The target was signal peptidase I from Hazenella coriacea.

Target sequence: MSPNLDDGEIVVMKKAQGVERGEIIFFRSENYNYIKRVIGLPGDRLDLKGGRVYLNGSLLEERYLGQLDQIEIESIHVPKDHLFVLGDDRLNSIDSRHFGFIPIKNVEGIILQ

Starting nanobody sequence: EVQLVESGGGLVRAGGSLRLSCAASLRTSSFGGYVMGWFRQDPGKEREFVAAISGDGTITSYPDSVKGRFTISKDNARNAVYLQMNNLKPEDTAVYYCAVMETLSRRAADVDYWGQGTQVTVSS

This is the structural model for those sequences.
Amino acid sequence: MSPNLDDGEIVVMKKAQGVERGEIIFFRSENYNYIKRVIGLPGDRLDLKGGRVYLNGSLLEERYLGQLDQIEIESIHVPKDHLFVLGDDRLNSIDSRHFGFIPIKNVEGIILQ
Amino acid sequence: EVQLVESGGGLVRAGGSLRLSCAASLRTSSFGGYVMGWFRQDPGKEREFVAAISGDGTITSYPDSVKGRFTISKDNARNAVYLQMNNLKPEDTAVYYCAVMETLSRRAADVDYWGQGTQVTVSS
Repeated sequence: MSPNLDDGEIVVMKKAQGVERGEIIFFRSENYNYIKRVIGLPGDRLDLKGGRVYLNGSLLEERYLGQLDQIEIESIHVPKDHLFVLGDDRLNSIDSRHFGFIPIKNVEGIILQ
Repeated sequence: EVQLVESGGGLVRAGGSLRLSCAASLRTSSFGGYVMGWFRQDPGKEREFVAAISGDGTITSYPDSVKGRFTISKDNARNAVYLQMNNLKPEDTAVYYCAVMETLSRRAADVDYWGQGTQVTVSS
């Protein structure tokens, strides 16, 4: 039972208390494995405007971003037991803007930053 | 490759309802992997965003002009996307196009595949 990945990025463990906003998670969706950043937690309201994220009405500070897309999505309400995730490379990421919400039970681990 | 065929258009009086359907033909991938949308077009104008829905069917996006009146939904088992249009107005008259999109985008430029279109006409 070895909960790690090789090669300089380590997915060490699931947290017993769940996932926190801003963490980078490893999870499975459909037939693919993903590494994405948690943007929305259960109960969050999100709006995506001009590639920026507004969390519960306030602009989310995202220092890790480079180029932004121009996606406009309003009134995203993150359901219970689900996450909204985005890749940091916004132009090239397949993430919640594509497949929707991620069940928290699908989280396999957290990438240590 | 994806092929899209719309149906359900027609003539309806103002205040009425229509339900558009879009059947997708897929060669290799599941329909749940696609963002789907609806656009509409008057002759000589750019296609206008109407609705989009995420691959899992849970995230939707609408412009203010249709919000509260139109509902997009998706049936991944049937490879179909729908647009329920209620309280129709003469301004909703247009050719409606089903679309496969790169992401939940409002831009026609981000559409990968278009359907053939179905006419909706709303009379006074």

All structures and binding effects were inferred from computed models of the complex, and none was measured.

Round 1 changed binder isoleucine 59 to valine and threonine 103 to aspartate (numbered sequentially along the chain). Ile59, in CDR2, had rested against target Ile76, Phe84, Gly100 and Phe101, while Thr103, in CDR3, had touched target Ile71 and hydrogen-bonded to the Arg97 backbone. The pair was predicted to diminish binding sharply, so the starting design remained the template for further edits. No reliable pose emerged. A smaller side chain in one hydrophobic patch and a charge beside another could each have contributed.

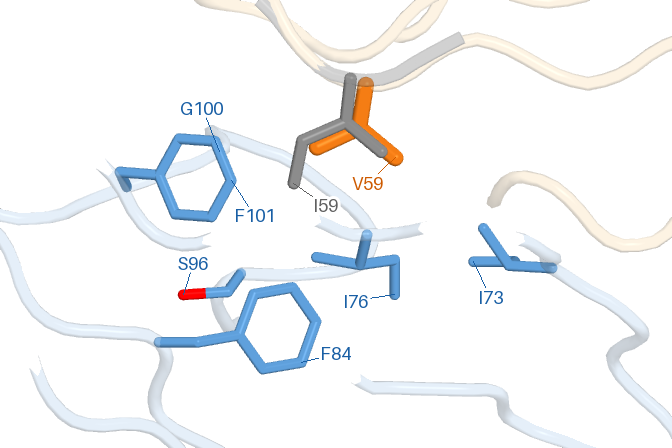
Isoleucine 59 to valine near target Ile76, Phe84 and Phe101, with the old side chain gray, the new one orange and target residues blue. Dashes in these pictures mark polar contacts in a single prediction; some don't hold up in repeat predictions, and the text doesn't count them.

Round 2 combined glycine 33 to serine, serine 54 to threonine and threonine 60 to glutamate. The backbone of Gly33, in CDR1, had hydrogen-bonded to target His98. In CDR2, Ser54 had only grazed target His98 to Gly100, and Thr60 target Ile73 and Glu74. Predicted binding was greatly diminished, and the binder could not be placed with confidence. Crowding or repulsion from target Glu74 may have been responsible.

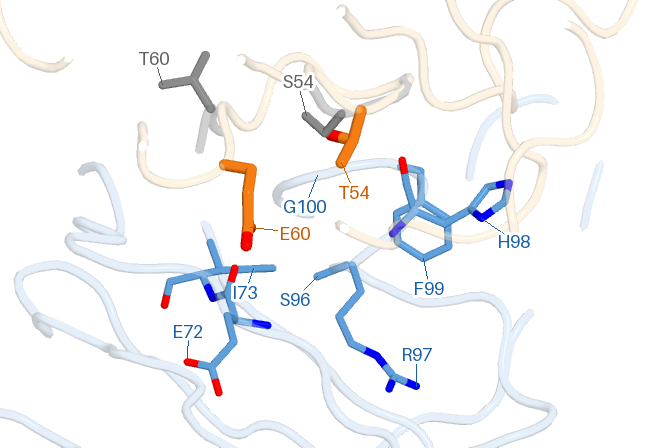
Serine 54 to threonine and threonine 60 to glutamate, overlaid on the template pose near target Ile73 and His98.

In round 3, the edits were glycine 55 to arginine in CDR2 and glutamate 102 to glycine in CDR3. Both old residues had made backbone hydrogen bonds to target His98. The combination was predicted to diminish binding. Arg55 kept its bond, packed against target His98 and Phe99 and formed a salt bridge with Glu30. However, Gly102 scarcely reached the target, and binder Asp56 lost its hold on target Phe99 and Gly100, losses that may have outweighed the gains.

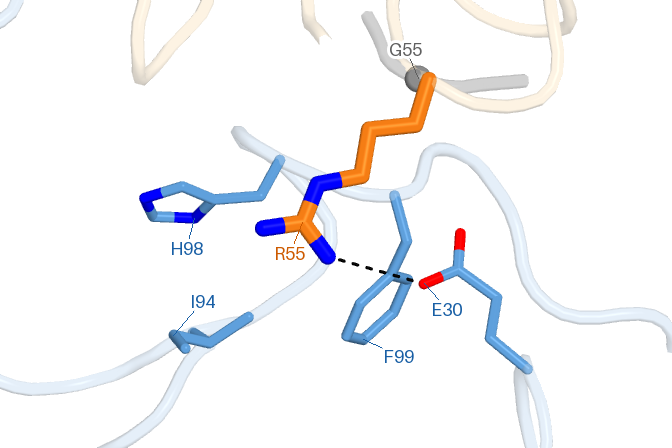
Glycine 55 to arginine beside target Glu30, His98 and Phe99.

Round 4 introduced glycine 55 to asparagine, serine 61 to tryptophan and arginine 106 to phenylalanine. Gly55 and Arg106 had hydrogen-bonded to the target backbone at His98 and Glu72, respectively, and Ser61 had brushed target Glu72 and Ile73. The edits strongly diminished modelled binding and left no dependable pose. The two new aromatic rings may have been hard to accommodate.

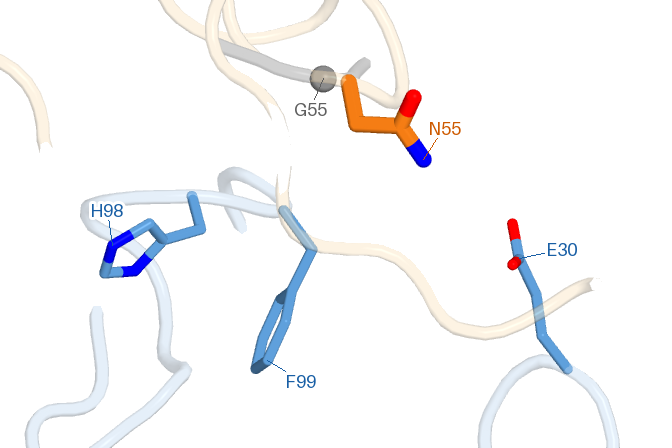
Glycine 55 to asparagine beside target Glu30, His98 and Phe99.

Round 5 changed only threonine 103 to isoleucine, replacing the residue that touched target Ile71 and bonded to the Arg97 backbone. This edit was predicted to boost binding, and the variant became the template. Ile103 gave up the hydrogen bond but packed against both Ile71 and Arg97, while binder Glu102 gained contact with target Ile94. The site apparently rewarded nonpolar surface more than a hydroxyl group, consistent with the aspartate result in round 1.

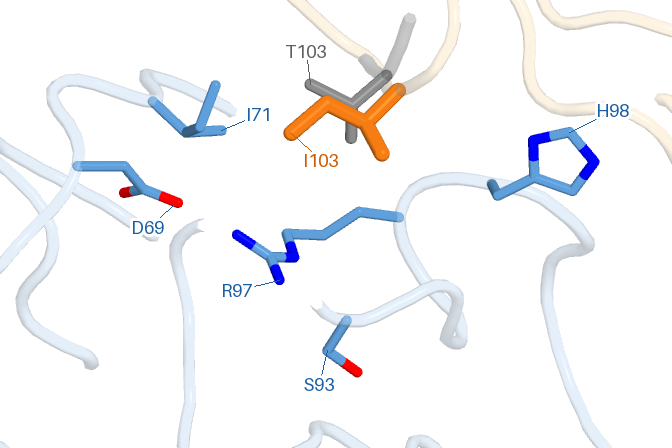
Threonine 103 to isoleucine among target Ile71, Arg97 and His98.

Round 6 brought together phenylalanine 31 to tyrosine, aspartate 56 to valine and threonine 58 to tryptophan. Phe31, in CDR1, had touched target Ser29 and Phe99. In CDR2, Asp56 had hydrogen-bonded to the target backbone at Phe99 and Phe101, and Thr58 had leaned on Phe101. Binding was predicted to diminish. The binder adopted another pose, with Tyr31 bonded to target Arg28 and Asn106, Val56 bonded to His98, and Trp58 against Ile73, Ile76, Phe84 and Arg97. These extensive contacts did not explain the decline.

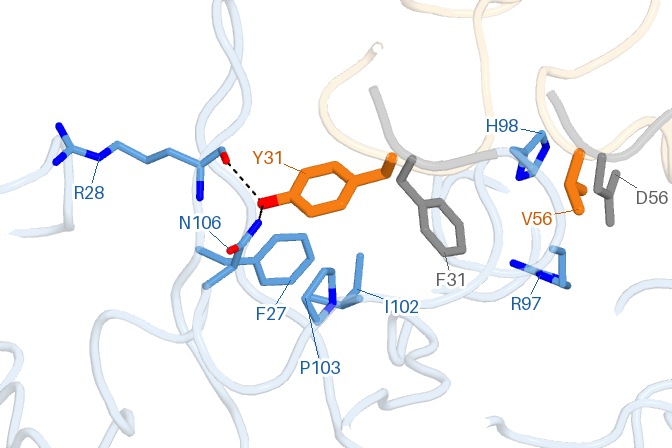
Phenylalanine 31 to tyrosine and aspartate 56 to valine, with the binders superimposed near target Arg28, His98 and Asn106.

Round 7 paired glycine 55 to arginine with aspartate 56 to asparagine, where the old residues had run along the target backbone from His98 to Phe101. Together they boosted predicted binding, and both were carried forward. Arg55 again lay on target His98 and Phe99 and paired with Glu30, while Asn56 added a hydrogen bond to the Phe99 backbone. Unlike aspartate, asparagine can donate a side-chain hydrogen bond, which probably suited this loop. Binder Thr58 also gained a bond to target Phe101, although binder Lys67 lost its salt bridge with target Glu74 and binder Glu102 largely disengaged.

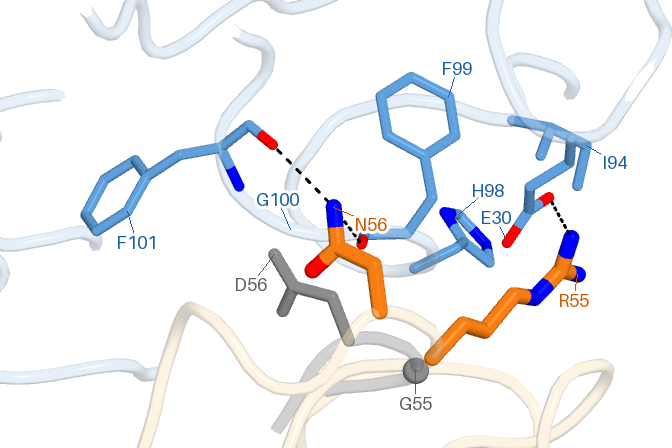
Glycine 55 to arginine and aspartate 56 to asparagine near target Glu30 and His98 to Phe101.

Round 8 altered CDR3 with glutamate 102 to arginine, arginine 106 to lysine and alanine 108 to valine. In the template, Glu102 had skimmed target His98, Arg106 had formed a salt bridge with target Glu74, and Ala108 had lacked a consistent partner. The set was predicted to boost binding and entered the template. Arg102 made a salt bridge with target Asp69, Lys106 kept the Glu74 bridge and bonded backbone to backbone with target Glu72, and Val108 still had no steady contact. Binder Ser61 engaged target Ile73 and Glu74, while binder Arg55 lost its salt bridge. A better charge match to this acidic loop was plausible, but no edit was isolated.

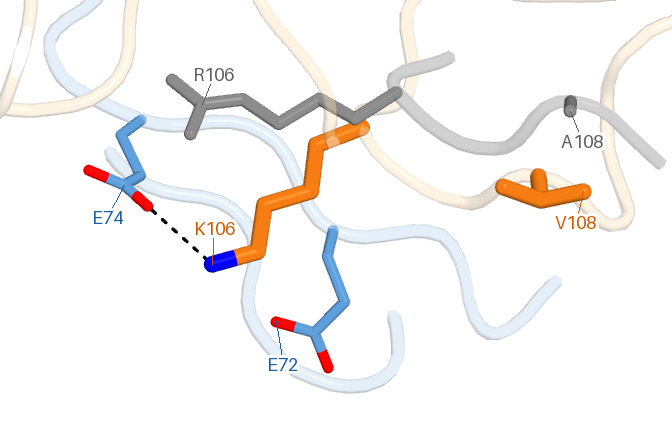
Arginine 106 to lysine and alanine 108 to valine, with target Glu72 and Glu74.

Round 9 tested serine 61 to asparagine, arginine 102 to aspartate and leucine 104 to phenylalanine. Ser61 had contacted target Ile73 and Glu74, Arg102 had paired with target Asp69, and Leu104 had rested on target Ile73 and Arg97. Predicted binding diminished steeply. Asn61 and Asp102 made only glancing contact, and Phe104 kept its packing but lost the backbone bond to Arg97. Losing polar anchors at all three sites was the likely cause.

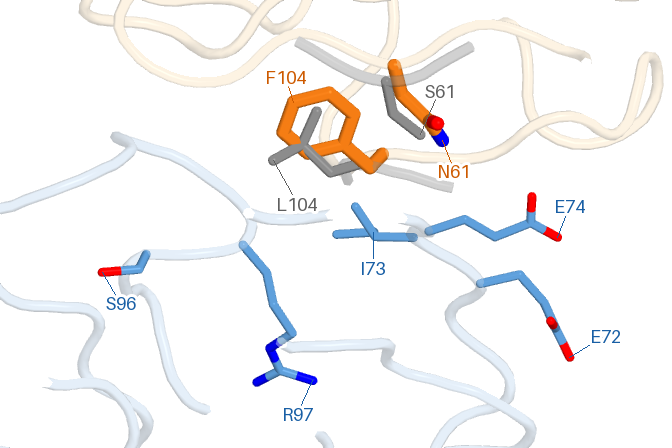
Leucine 104 to phenylalanine and serine 61 to asparagine near target Ile73, Glu74 and Arg97.

Round 10 changed threonine 58 to asparagine and arginine 102 to serine, residues that had engaged target Phe101 and Asp69, respectively. The models indicated diminished binding. Asn58 reproduced the packing and hydrogen bond of threonine, whereas Ser102 hardly met the target. This pointed to the missing salt bridge, without proving it.

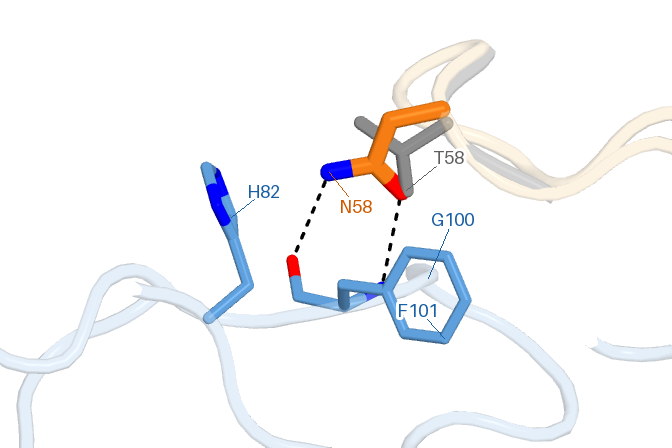
Threonine 58 to asparagine beside target His82, Gly100 and Phe101.

Round 11 applied isoleucine 59 to valine alone, at the patch formed by target Ile76, Phe84, Gly100 and Phe101. The edit was predicted to diminish binding. Val59 touched the same residues but, being one carbon smaller, probably filled the space less completely. The salt bridge from binder Arg55 to target Glu30 returned without offsetting the loss.

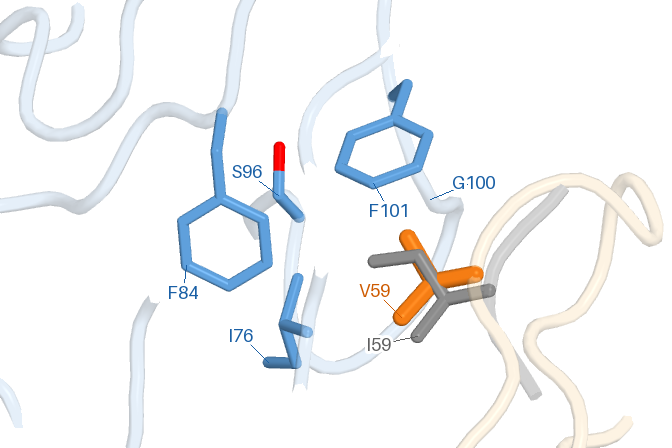
Isoleucine 59 to valine among target Ile76, Phe84, Gly100 and Phe101.

In round 12, the edit was serine 54 to asparagine, at a position in faint contact with target His98, Phe99 and Gly100. Modelled binding was severely diminished, and no trustworthy pose was found. The serine may have occupied a space too tight for anything larger, or helped to shape CDR2.

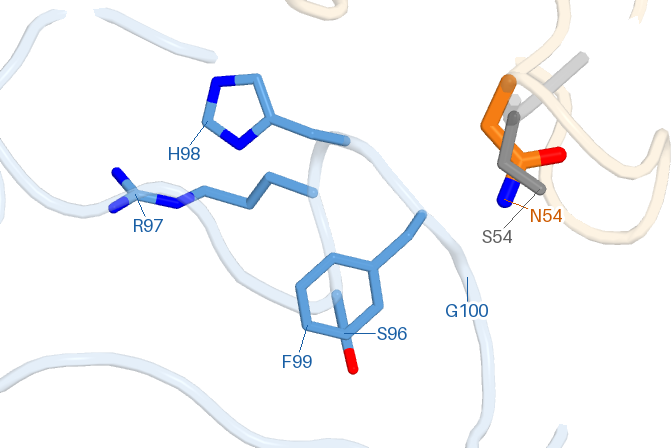
Serine 54 to asparagine alongside target Ser96 to Gly100.

Round 13 combined serine 54 to tyrosine with aspartate 110 to lysine. Ser54 had bordered target His98 to Gly100, and Asp110, in CDR3, had just reached target Ile71. The pair greatly diminished predicted binding. The binder shifted to a different pose, with Tyr54 grazing target Ile10 and Lys110 against target Met13, again suggesting little room at position 54.

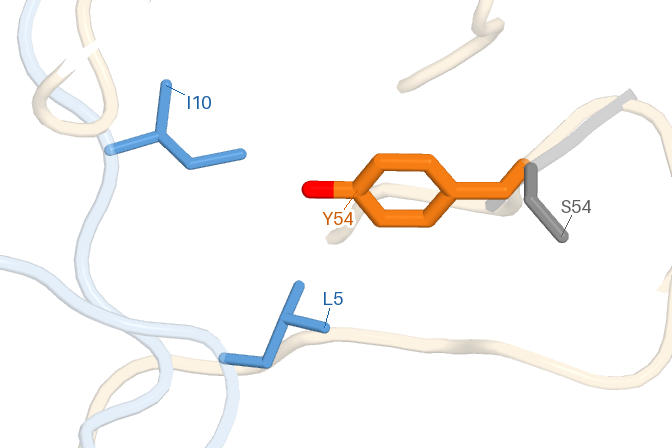
Serine 54 to tyrosine, with the binders superimposed near target Leu5 and Ile10.

Round 14 reverted arginine 55 to glycine, removing a side chain that had lain on target His98 and Phe99. The reversal was predicted to diminish binding. The backbone bond to His98 survived, but the packing disappeared, and binder Ile59 and Ser61 also lost contacts. Because the template lacked the salt bridge to target Glu30, the arginine probably helped mainly through packing.

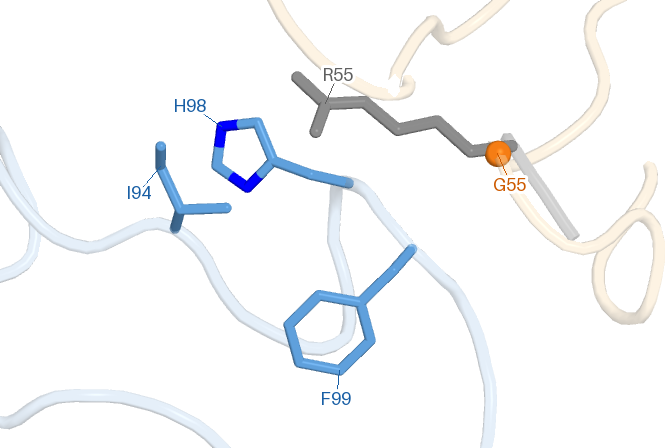
Arginine 55 to glycine beside target Ile94, His98 and Phe99.

Round 15 changed serine 105 to isoleucine, where CDR3 had rested on target Ile71. Computed binding diminished drastically, with no credible pose. Despite its hydrophobic neighbor, this position seemed unable to accept a larger, branched side chain.

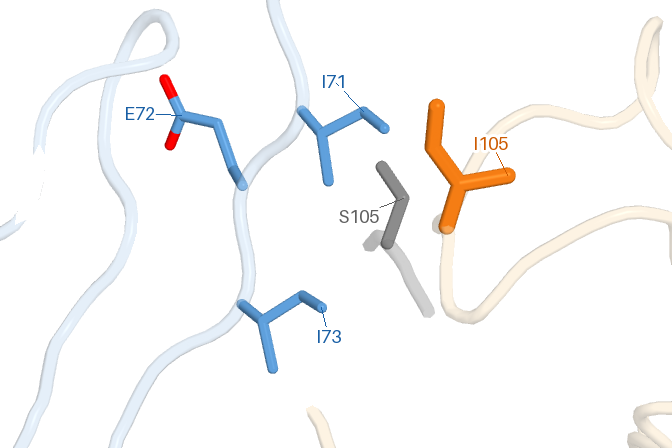
Serine 105 to isoleucine near target Ile71, Glu72 and Ile73.

Round 16 tried serine 105 to arginine at the same contact with target Ile71. This too was predicted to diminish binding greatly. Arg105 formed a salt bridge with target Asp69 and bonded to the Gln70 backbone, but binder Ile59 lost target Ile76, and binder Ser61 lost target Ile73 and Glu74. Added bulk in CDR3 may have unseated CDR2.

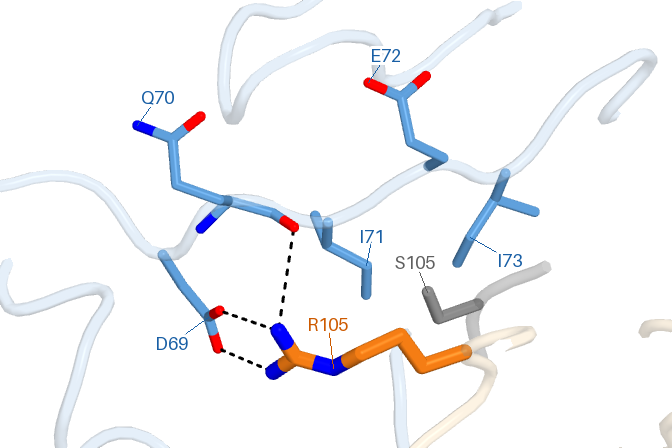
Serine 105 to arginine alongside target Asp69 to Ile73.

Round 17 comprised serine 54 to tyrosine, asparagine 56 to threonine and arginine 107 to threonine. Ser54 had skirted target His98 to Gly100, Asn56 had bonded to target Phe99 and Phe101, and Arg107 had engaged target Gln70 and Glu72. Predicted binding was much diminished, and the pose was uncertain. Enlarging position 54 might have sufficed, although the other edits also replaced hydrogen-bonding residues.

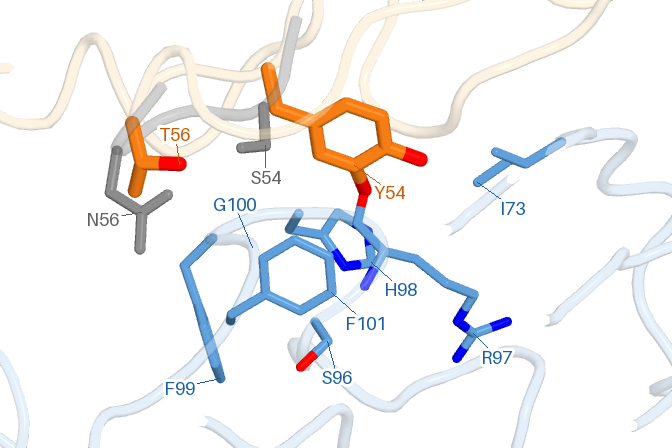
Asparagine 56 to threonine and serine 54 to tyrosine near target Ser96 to Phe101.

Round 18 introduced serine 61 to glycine, arginine 102 to phenylalanine and serine 105 to isoleucine. The old residues had all contacted one target loop, at Ile73 and Glu74, at Asp69 and at Ile71, respectively. The set was predicted to diminish binding heavily and yielded no reliable complex. Ile105 alone had done the same, so the effects of the other edits remained unknown.

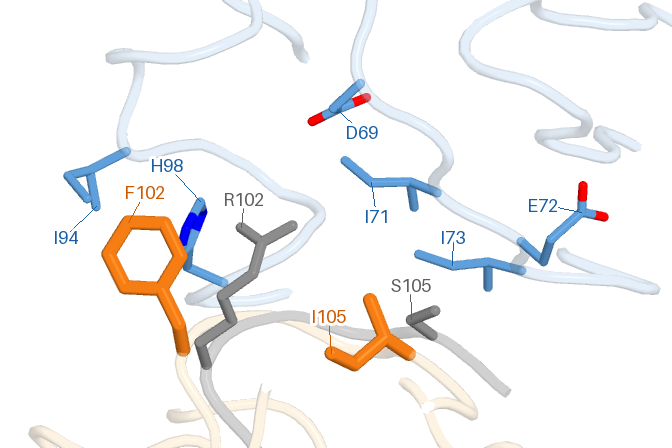
Serine 105 to isoleucine and arginine 102 to phenylalanine near target Asp69, Ile71 and His98.

Round 19 paired arginine 102 to lysine with serine 105 to histidine, at the contacts with target Asp69 and Ile71. The edits sharply diminished modelled binding. Lys102 retained the charge but not the salt bridge. His105 touched target Ile71 and bonded to the Glu72 backbone, yet binder Ile59 and Ser61 lost the same contacts as in round 16, again suggesting that bulk here disturbed CDR2.

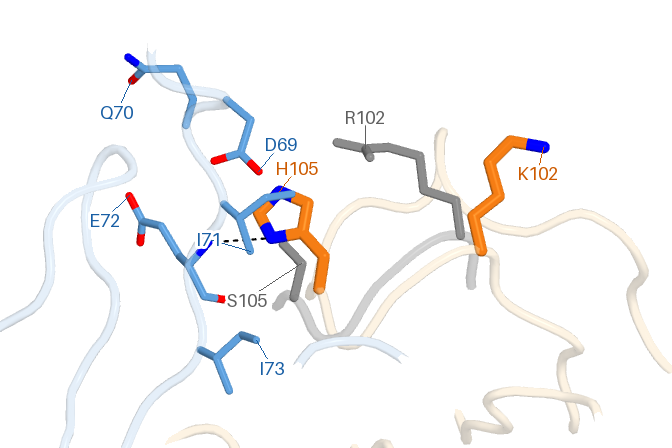
Serine 105 to histidine and arginine 102 to lysine alongside target Asp69 to Ile73.

The best design was the template from round 8, which was predicted to bind far better than the start and had a confidently modelled interface. It carried glycine 55 to arginine, aspartate 56 to asparagine, glutamate 102 to arginine, threonine 103 to isoleucine, arginine 106 to lysine and alanine 108 to valine.

Final sequence: EVQLVESGGGLVRAGGSLRLSCAASLRTSSFGGYVMGWFRQDPGKEREFVAAISRNGTITSYPDSVKGRFTISKDNARNAVYLQMNNLKPEDTAVYYCAVMRILSKRVADVDYWGQGTQVTVSS

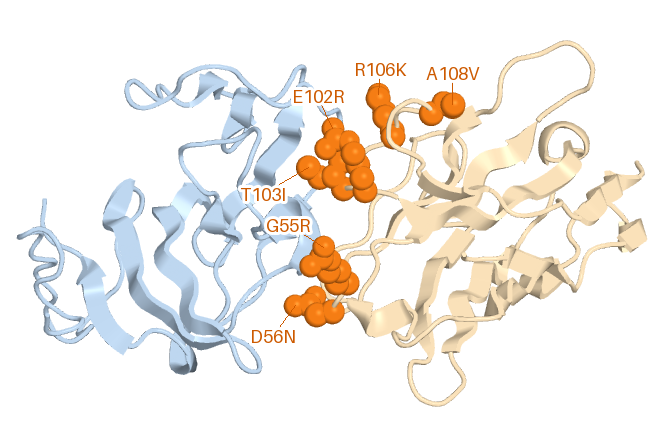
The final complex, with the target pale blue, the binder pale orange and side chains that differ from the start as orange spheres.

Overall, the predictions favored a binder that held two target segments at once. Along target His98 to Phe101, they favored a long packing side chain at binder position 55 (arginine) and hydrogen-bonding residues at 56 and 58 (asparagine and threonine), with isoleucine rather than valine at 59 against target Ile76 and Phe84. Along target Asp69 to Glu74, they favored hydrophobic binder Ile103 and Leu104, which linked target Ile71 and Ile73 to Arg97. Binder Arg102 and Lys106 supplied positive charges for target Asp69 and Glu74, although the evidence for these came only from combined edits. Binder Ser61 and Arg107 added hydrogen bonds to the target backbone.

The predictions disfavored enlarging binder Ser54 or Ser105, despite their modest contacts, and variants that introduced aspartate at 102 or 103 also fared poorly. New local contacts generally did not pay when they came with a changed pose or a looser fit of CDR2.